Scientist: The starting design is a nanobody against the flagellar protein FliT from Aneurinibacillus aneurinilyticus.

The target sequence is MNDHVDKKQLLLSMKEETSAQLHAVHAENVDEFLHRVEKCERITKLIDQLDSMGNKSEPAEEKEIKHIIKDILELREQITPLLEPLREKLRQRSVIERKQTIIHQGYGEEDTYHPSIFFDKKN

The nanobody sequence is QVQLVESGGGLVQPGGSLRLSCAASGIDFDISSAGWYRQAPGKQRELVARSRPSGRLIYADSVKGRFTISRDNDKSTVYLQMNSLKPEDTAVYYCNILYPRGSYMHFEYSWGQGTQVTVSS

Co-folded model of the target and the binder:
Amino acid sequence: MNDHVDKKQLLLSMKEETSAQLHAVHAENVDEFLHRVEKCERITKLIDQLDSMGNKSEPAEEKEIKHIIKDILELREQITPLLEPLREKLRQRSVIERKQTIIHQGYGEEDTYHPSIFFDKKN
Amino acid sequence: QVQLVESGGGLVQPGGSLRLSCAASGIDFDISSAGWYRQAPGKQRELVARSRPSGRLIYADSVKGRFTISRDNDKSTVYLQMNSLKPEDTAVYYCNILYPRGSYMHFEYSWGQGTQVTVSS
């Protein structure tokens, strides 16, 4: 058993990384934002692994876990309305990459990838 | 699967009142952020009010003092009490809920179908 990695600690790390996302969005720093999103995805996979093992938290720890989850949700709600400037920067970067790809296809070959990085899409 | 059932819209005279309800199922409502947006014809959808799970309430400036958002976690329902209604409040009102899915690390917005509020003499 890893004594330094449990669900509560993973969620606290998730909160820290989500706070860093908010800071990156305020700074309009696309690369930092993407970096922090990737960290959150890795933490999510670790939490999913712990949950699949069937371990049960004590009632008091479950209450703390819910508190952390509420904090993360409120951070994401603050981030979401600030994403448009970052989306615009990404659209401009993708346009530049497409123009370079068109030139390269005429004089060379390169694989182009344009991933979605924004996961709250109902608006 | 998540379902949102909105009710309480209708036609009302200026100065009147309406209460909107949005009942949610398929989610852990007590850790969800819930609120109301509205969209008038030809206009962009705008936030009206939001109830965060922390208890913090957010209101648009145009509705402060007239509208009150509340929630009942036991019934998984968010309410919007609309008083002193004006013709400018005429719009389709949408319930919106931000909630965790799966391991609580994937968050998703869901929207209601909308309920019409018409303020006309």

How does it sit?

Colleague: Mostly against FliT's helices. Numbering each chain sequentially, the binder's CDR1 residues Asp28 and Asp30 form salt bridges with target Lys66, and CDR2 residues Arg50 and Arg52 with target Glu77. In CDR3, Met105 and Phe107 cover hydrophobic target residues including Leu11, Met14, Ile47, Ile72 and Leu73. Every effect comes from comparing modelled interfaces, so structures and outcomes alike are computed, not measured.

Scientist: Each trial mutates the binder and is compared with the reference, the best design so far. What does Pro53Arg in CDR2 do?

Colleague: It is predicted to be severely damaging. Pro53 rests against target Lys70, Leu73 and Glu74, whereas the variant has no reliable placement. A long, charged side chain may not fit where the compact ring sits.

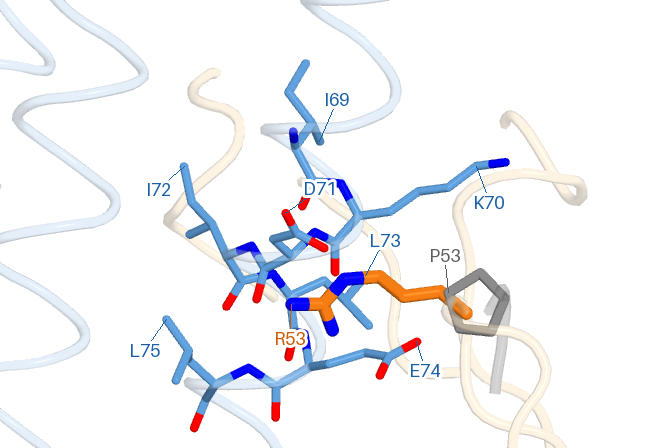
Pro53Arg overlaid on the reference pose near target Lys70, Leu73 and Glu74, with the old side chain gray, the new one orange and target residues blue. In every panel, a dashed line is a polar contact in that particular model; only those that persist from model to model count as bonds in the text.

Scientist: And Leu98Val in CDR3?

Colleague: This is predicted to be advantageous and becomes the reference. Leucine packs against target Leu73 and Glu77, which valine only grazes. Binder Arg52 switches its salt bridge from Glu77 to Glu74 and reaches Gln78, while binder Ser33 gains packing on Glu77 and Arg50 loses it. The smaller residue may give its neighbours room to settle.

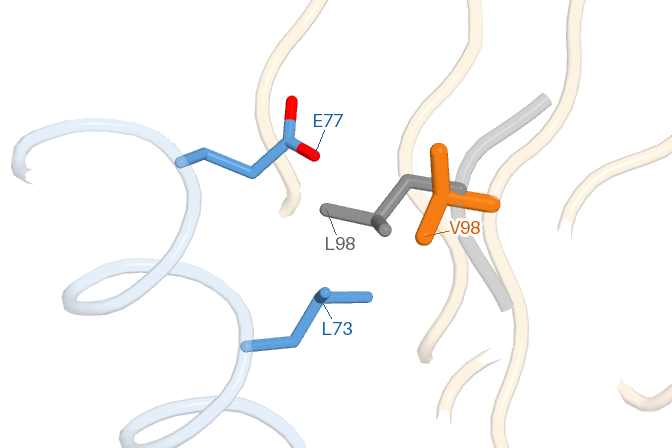
Leu98Val beside target Leu73 and Glu77.

Scientist: What about Ser33Ala + Tyr104Lys, in CDR1 and CDR3?

Colleague: The pair is predicted to be advantageous, so both carry forward. Ala33 gives up serine's hydrogen bond to target Glu77 but still packs there, and Lys104 touches target Ile69 as tyrosine does. The pose shifts. These contacts don't explain the gain, and neither mutation can be credited alone.

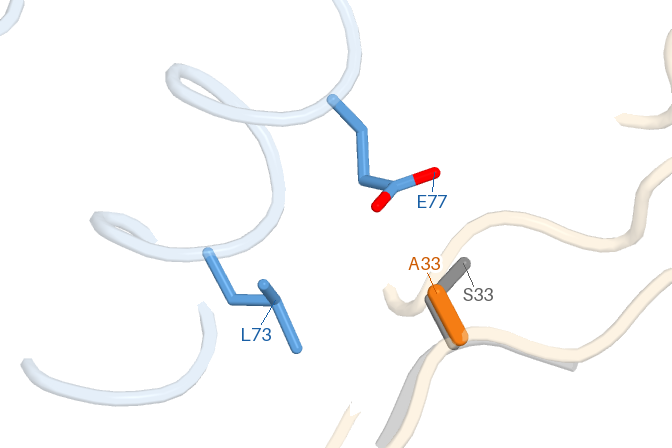
Ser33Ala with target Leu73 and Glu77.

Scientist: Next is Ala33Ser + Phe107Arg.

Colleague: Heavy damage is predicted, with no dependable pose. In the reference, Ala33 touches target Glu77, and Phe107 lies on Ile69, Ile72, Leu73 and Arg76. Earlier designs accommodate Ser33, so the likelier cause is a positive charge on a largely hydrophobic patch beside another arginine, though the trial doesn't isolate it.

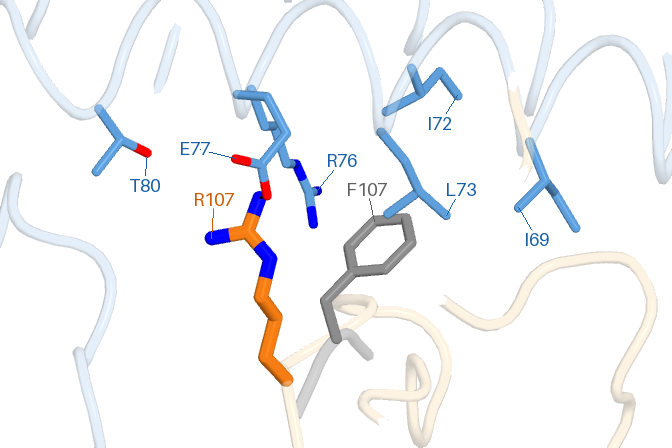
Phe107Arg among target Ile69, Ile72, Leu73 and Arg76.

Scientist: How does Arg52Leu in CDR2 fare?

Colleague: It is predicted to be highly damaging. Arginine lies along target Glu74, Glu77 and Gln78, pairing its charge with Glu74. With leucine, the binder's position becomes uncertain, plausibly because a shorter, nonpolar side chain cannot complement this acidic surface.

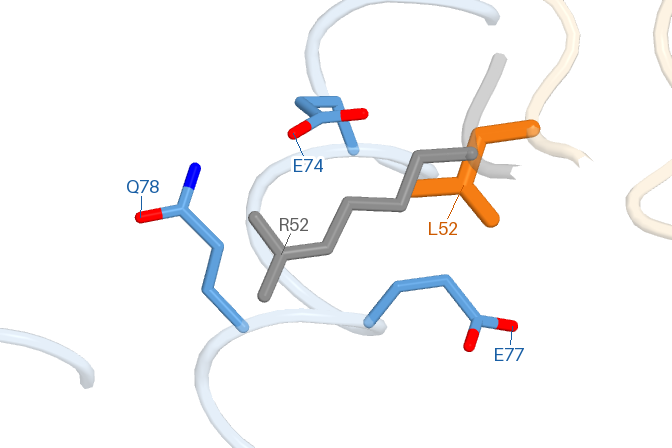
Arg52Leu facing target Glu74, Glu77 and Gln78.

Scientist: Take Ile31Leu + Pro53Val, in CDR1 and CDR2.

Colleague: Together they are predicted to be strongly damaging. Leu31 keeps target Lys66 and Lys70 and adds Ile69, while Val53 touches the same residues as proline. However, binder Ser54 loses its backbone hydrogen bond to target Glu74. Proline may shape the loop for that bond, but either mutation could contribute.

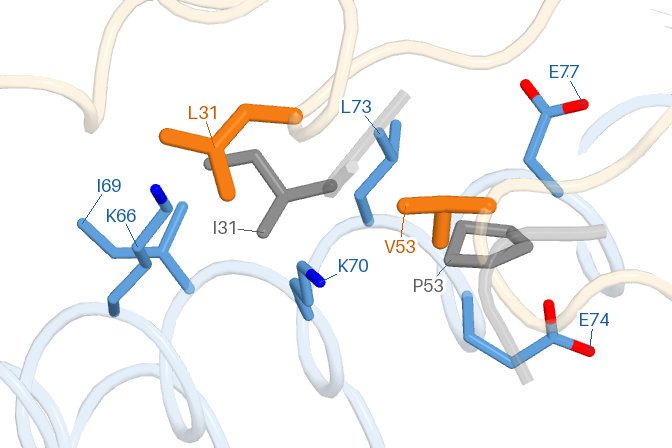
Ile31Leu + Pro53Val along target Lys66, Ile69, Lys70, Leu73 and Glu74.

Scientist: What happens with Ser32Arg in CDR1?

Colleague: The prediction is severe damage. Serine only brushes target Leu73, yet arginine leaves no convincing pose. A lightly contacting position may still lack room for a large, charged group.

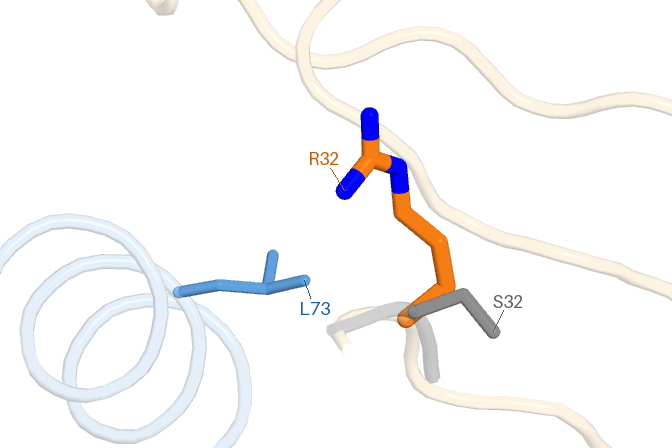
Ser32Arg overlaid on the reference pose near target Leu73.

Scientist: And Ala33Lys + Met105Val, in CDR1 and CDR3?

Colleague: That combination is predicted to be very damaging. In the reference, Ala33 meets target Glu77, and Met105 contacts Leu11, Met14, Ile47 and Ile72. The variant cannot be placed reliably, and this trial alone cannot separate the two mutations.

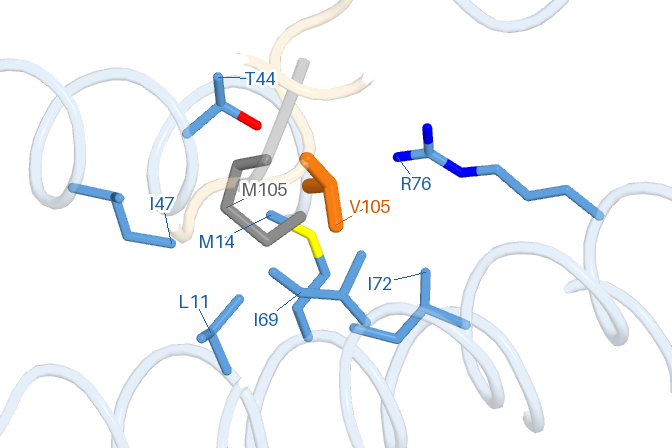
Met105Val with target Leu11, Met14, Ile47 and Ile72.

Scientist: What does Pro100Leu do in CDR3?

Colleague: It is predicted to be tolerated, with no real change, so the reference stays. Both side chains offer nonpolar contact to target Ile69. Binder Ile31 and Met105 also gain Ile69, while Ile31 loses target Lys70 and binder His106 loses its hydrogen bond to target Asp48. These changes may cancel.

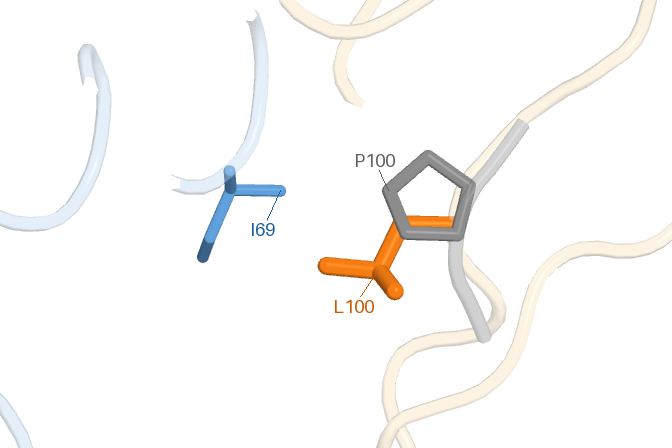
Pro100Leu near target Ile69, with the earlier binder overlaid on the new pose.

Scientist: What about Met105Val by itself?

Colleague: Alone, it is predicted to be advantageous, and it joins the reference. Valine keeps target Leu11, Met14 and Ile47 but lets go of Ile72. A compact, less flexible hydrophobe may fit this patch better. The result also implicates Lys33 in the earlier pair, perhaps through crowding despite the nearby target Glu77.

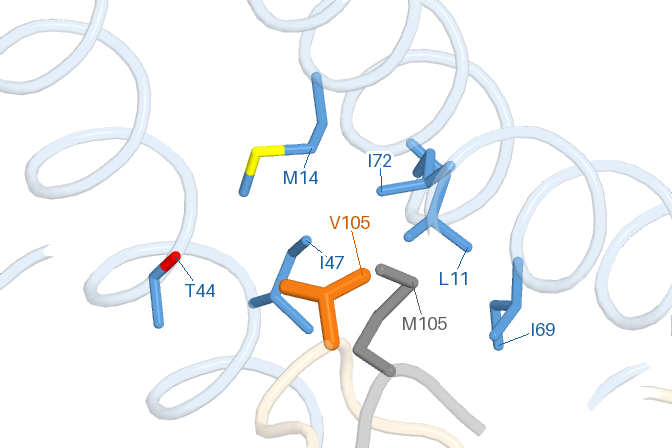
Met105Val against target Leu11, Met14, Ile47 and Ile72.

Scientist: Next door in CDR3, His106Asn?

Colleague: It is predicted to be damaging. Histidine packs against target Thr44 and Asp48 and hydrogen-bonds to Asp48, while asparagine hardly reaches either. The pose shifts, separating binder Val98 from target Leu73 and binder Lys104 from target Asp51. Since Pro100Leu loses the same hydrogen bond without net cost, the ring's packing probably matters too.

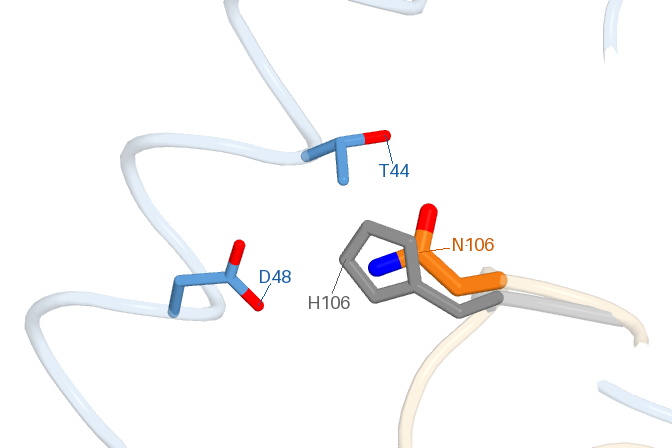
His106Asn beside target Thr44 and Asp48.

Scientist: How about Ile31Pro in CDR1?

Colleague: This is predicted to be tolerated, about level with the reference, and isn't kept. Proline retains target Lys70 but loses Lys66. Binder Asp30 loses its salt bridge, and Arg52 its contact with target Gln78. In possible compensation, binder Arg45 and Asn96 gain hydrogen bonds to target Tyr113 and His114, respectively, and binder Tyr109 packs on target Phe119.

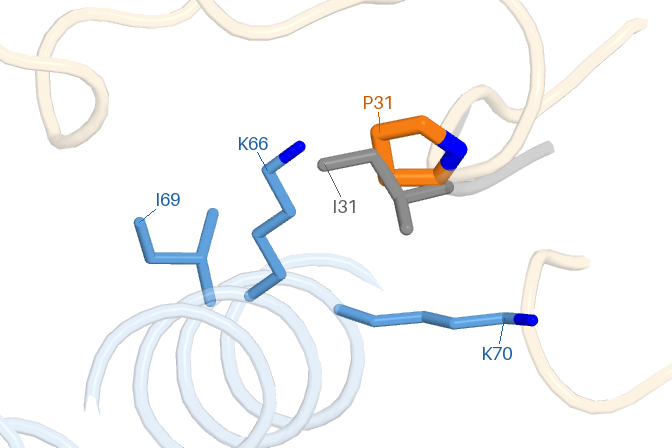
Ile31Pro near target Lys66, Ile69 and Lys70.

Scientist: And Asp28Gly, in the same loop?

Colleague: A strongly damaging effect is predicted. Aspartate's salt bridge to target Lys66 disappears, and glycine makes no lasting contact. The pose moves, and binder Arg52 loses target Gln78. The charge pair may anchor this edge, though glycine could also loosen the loop.

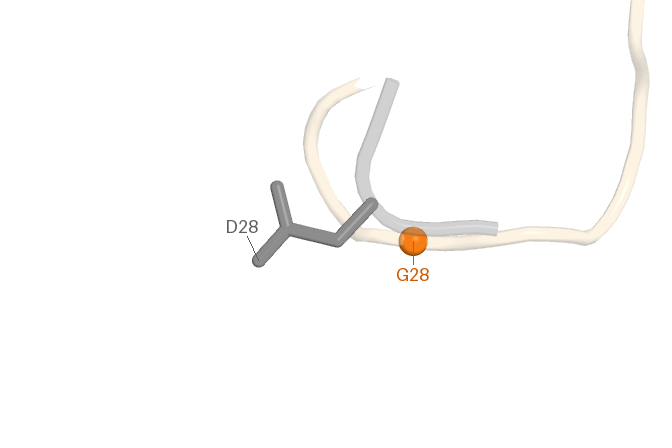
Asp28Gly with the earlier binder overlaid on the new pose, and no target residue close enough to draw.

Scientist: What does Arg50His do in CDR2?

Colleague: It is predicted to be tolerated, with little difference, so arginine stays. The salt bridge to target Glu77 becomes a hydrogen bond, and packing on target Tyr113 is lost. A polar partner for Glu77 seems sufficient here.

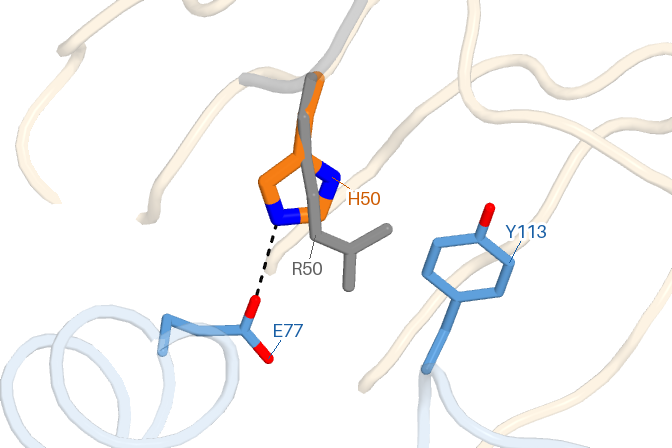
Arg50His with target Glu77 and Tyr113.

Scientist: Then Arg50Phe + Tyr109His, in CDR2 and CDR3?

Colleague: These are predicted to be severely damaging, and no trustworthy pose emerges. Phenylalanine cannot supply arginine's polar bond to target Glu77. Tyr109 packs against target Glu110 and hydrogen-bonds to its backbone, which the shorter histidine may not reach. Either loss could be responsible.

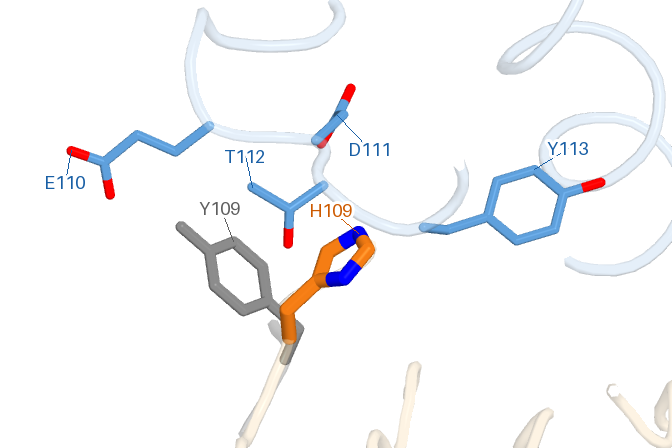
Tyr109His overlaid on the reference pose beside target Glu110 through Tyr113.

Scientist: What about Asp30Glu + Phe107Leu, in CDR1 and CDR3?

Colleague: Substantial damage is predicted. Glu30 keeps the charge but loses the salt bridge to target Lys66, only skimming Lys70. Leu107 retains target Leu73 and Arg76 but loses Ile69 and Ile72. Binder Val98 and Lys104 also leave target Leu73 and Asp51, respectively. Both substitutions preserve chemical character, suggesting that shape matters, though their effects aren't separated.

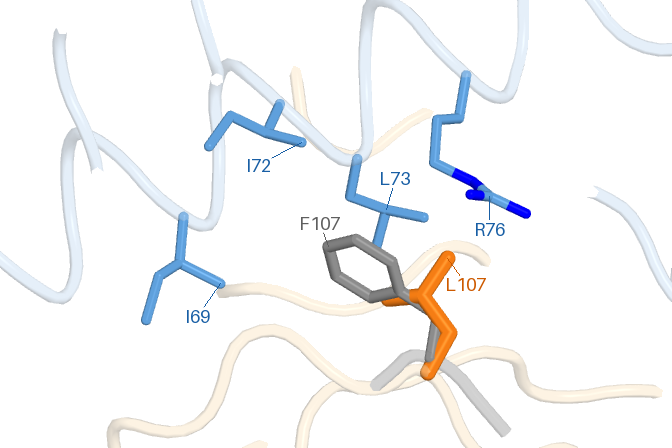
Phe107Leu among target Ile69, Ile72, Leu73 and Arg76.

Scientist: And Pro53Val + Phe107Tyr?

Colleague: This pair is predicted to be highly damaging. The variant has no reliable pose, so the reference's CDR2 and CDR3 packing around target Leu73 cannot be confirmed. Tyrosine's hydroxyl may suit the hydrophobic patch poorly, but Val53 also appears in an earlier damaging pair and could account for the result.

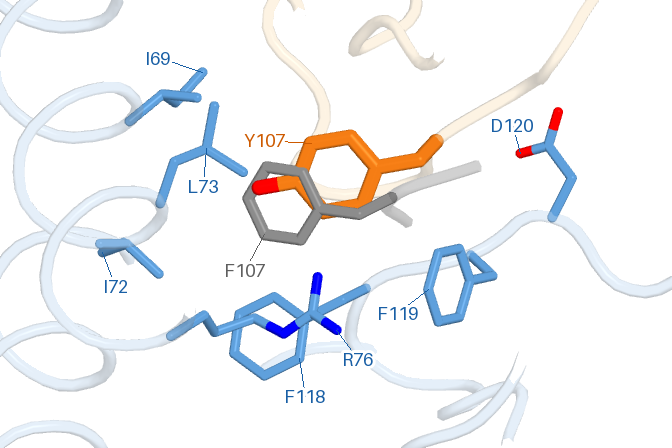
Phe107Tyr with target Ile69, Ile72, Leu73, Arg76 and Phe118 through Asp120.

Scientist: Which design is best overall?

Colleague: The one carrying Ser33Ala + Leu98Val + Tyr104Lys + Met105Val. It is predicted to be far better than the start, with a confidently modelled interface.

Its sequence is QVQLVESGGGLVQPGGSLRLSCAASGIDFDISAAGWYRQAPGKQRELVARSRPSGRLIYADSVKGRFTISRDNDKSTVYLQMNSLKPEDTAVYYCNIVYPRGSKVHFEYSWGQGTQVTVSS

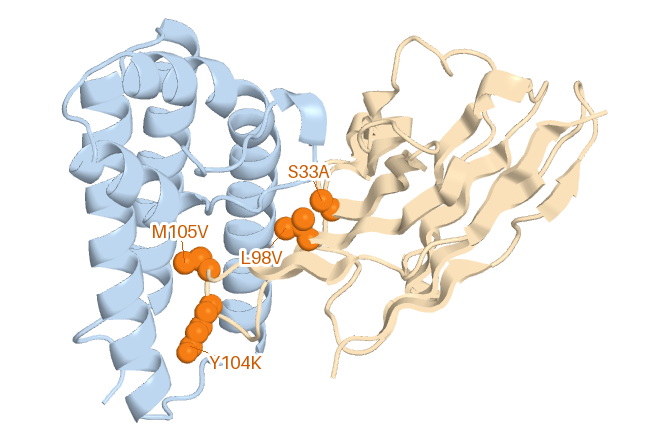
The whole final complex, with the target pale blue, the binder pale orange and side chains that differ from the start as orange spheres.

Scientist: So what does this target want from a binder?

Colleague: The predictions favor well-fitted hydrophobic contacts flanked by complementary charges. Binder Val105 covers target Leu11, Met14 and Ile47, Phe107 covers Ile69, Ile72 and Leu73, and Val98 adds a compact contact with Leu73. Valine beats the larger starting residue at both 98 and 105.

Around that core, they favor binder Asp28 facing target Lys66, Arg52 facing Glu74, and arginine or histidine at 50 facing Glu77. Binder His106 suits target Thr44 and Asp48, and Pro53 appears to position Ser54 against Glu74. Ala33 and Lys104 are supported as a pair, while positions 31 and 100 allow some variation.

The predictions argue against long, charged side chains at binder positions 32, 33 and 53, removing the charge at 28 or 52, and shrinking His106 to asparagine. They also favor keeping Phe107, Asp30 and Tyr109, with less certainty because those change only alongside other mutations.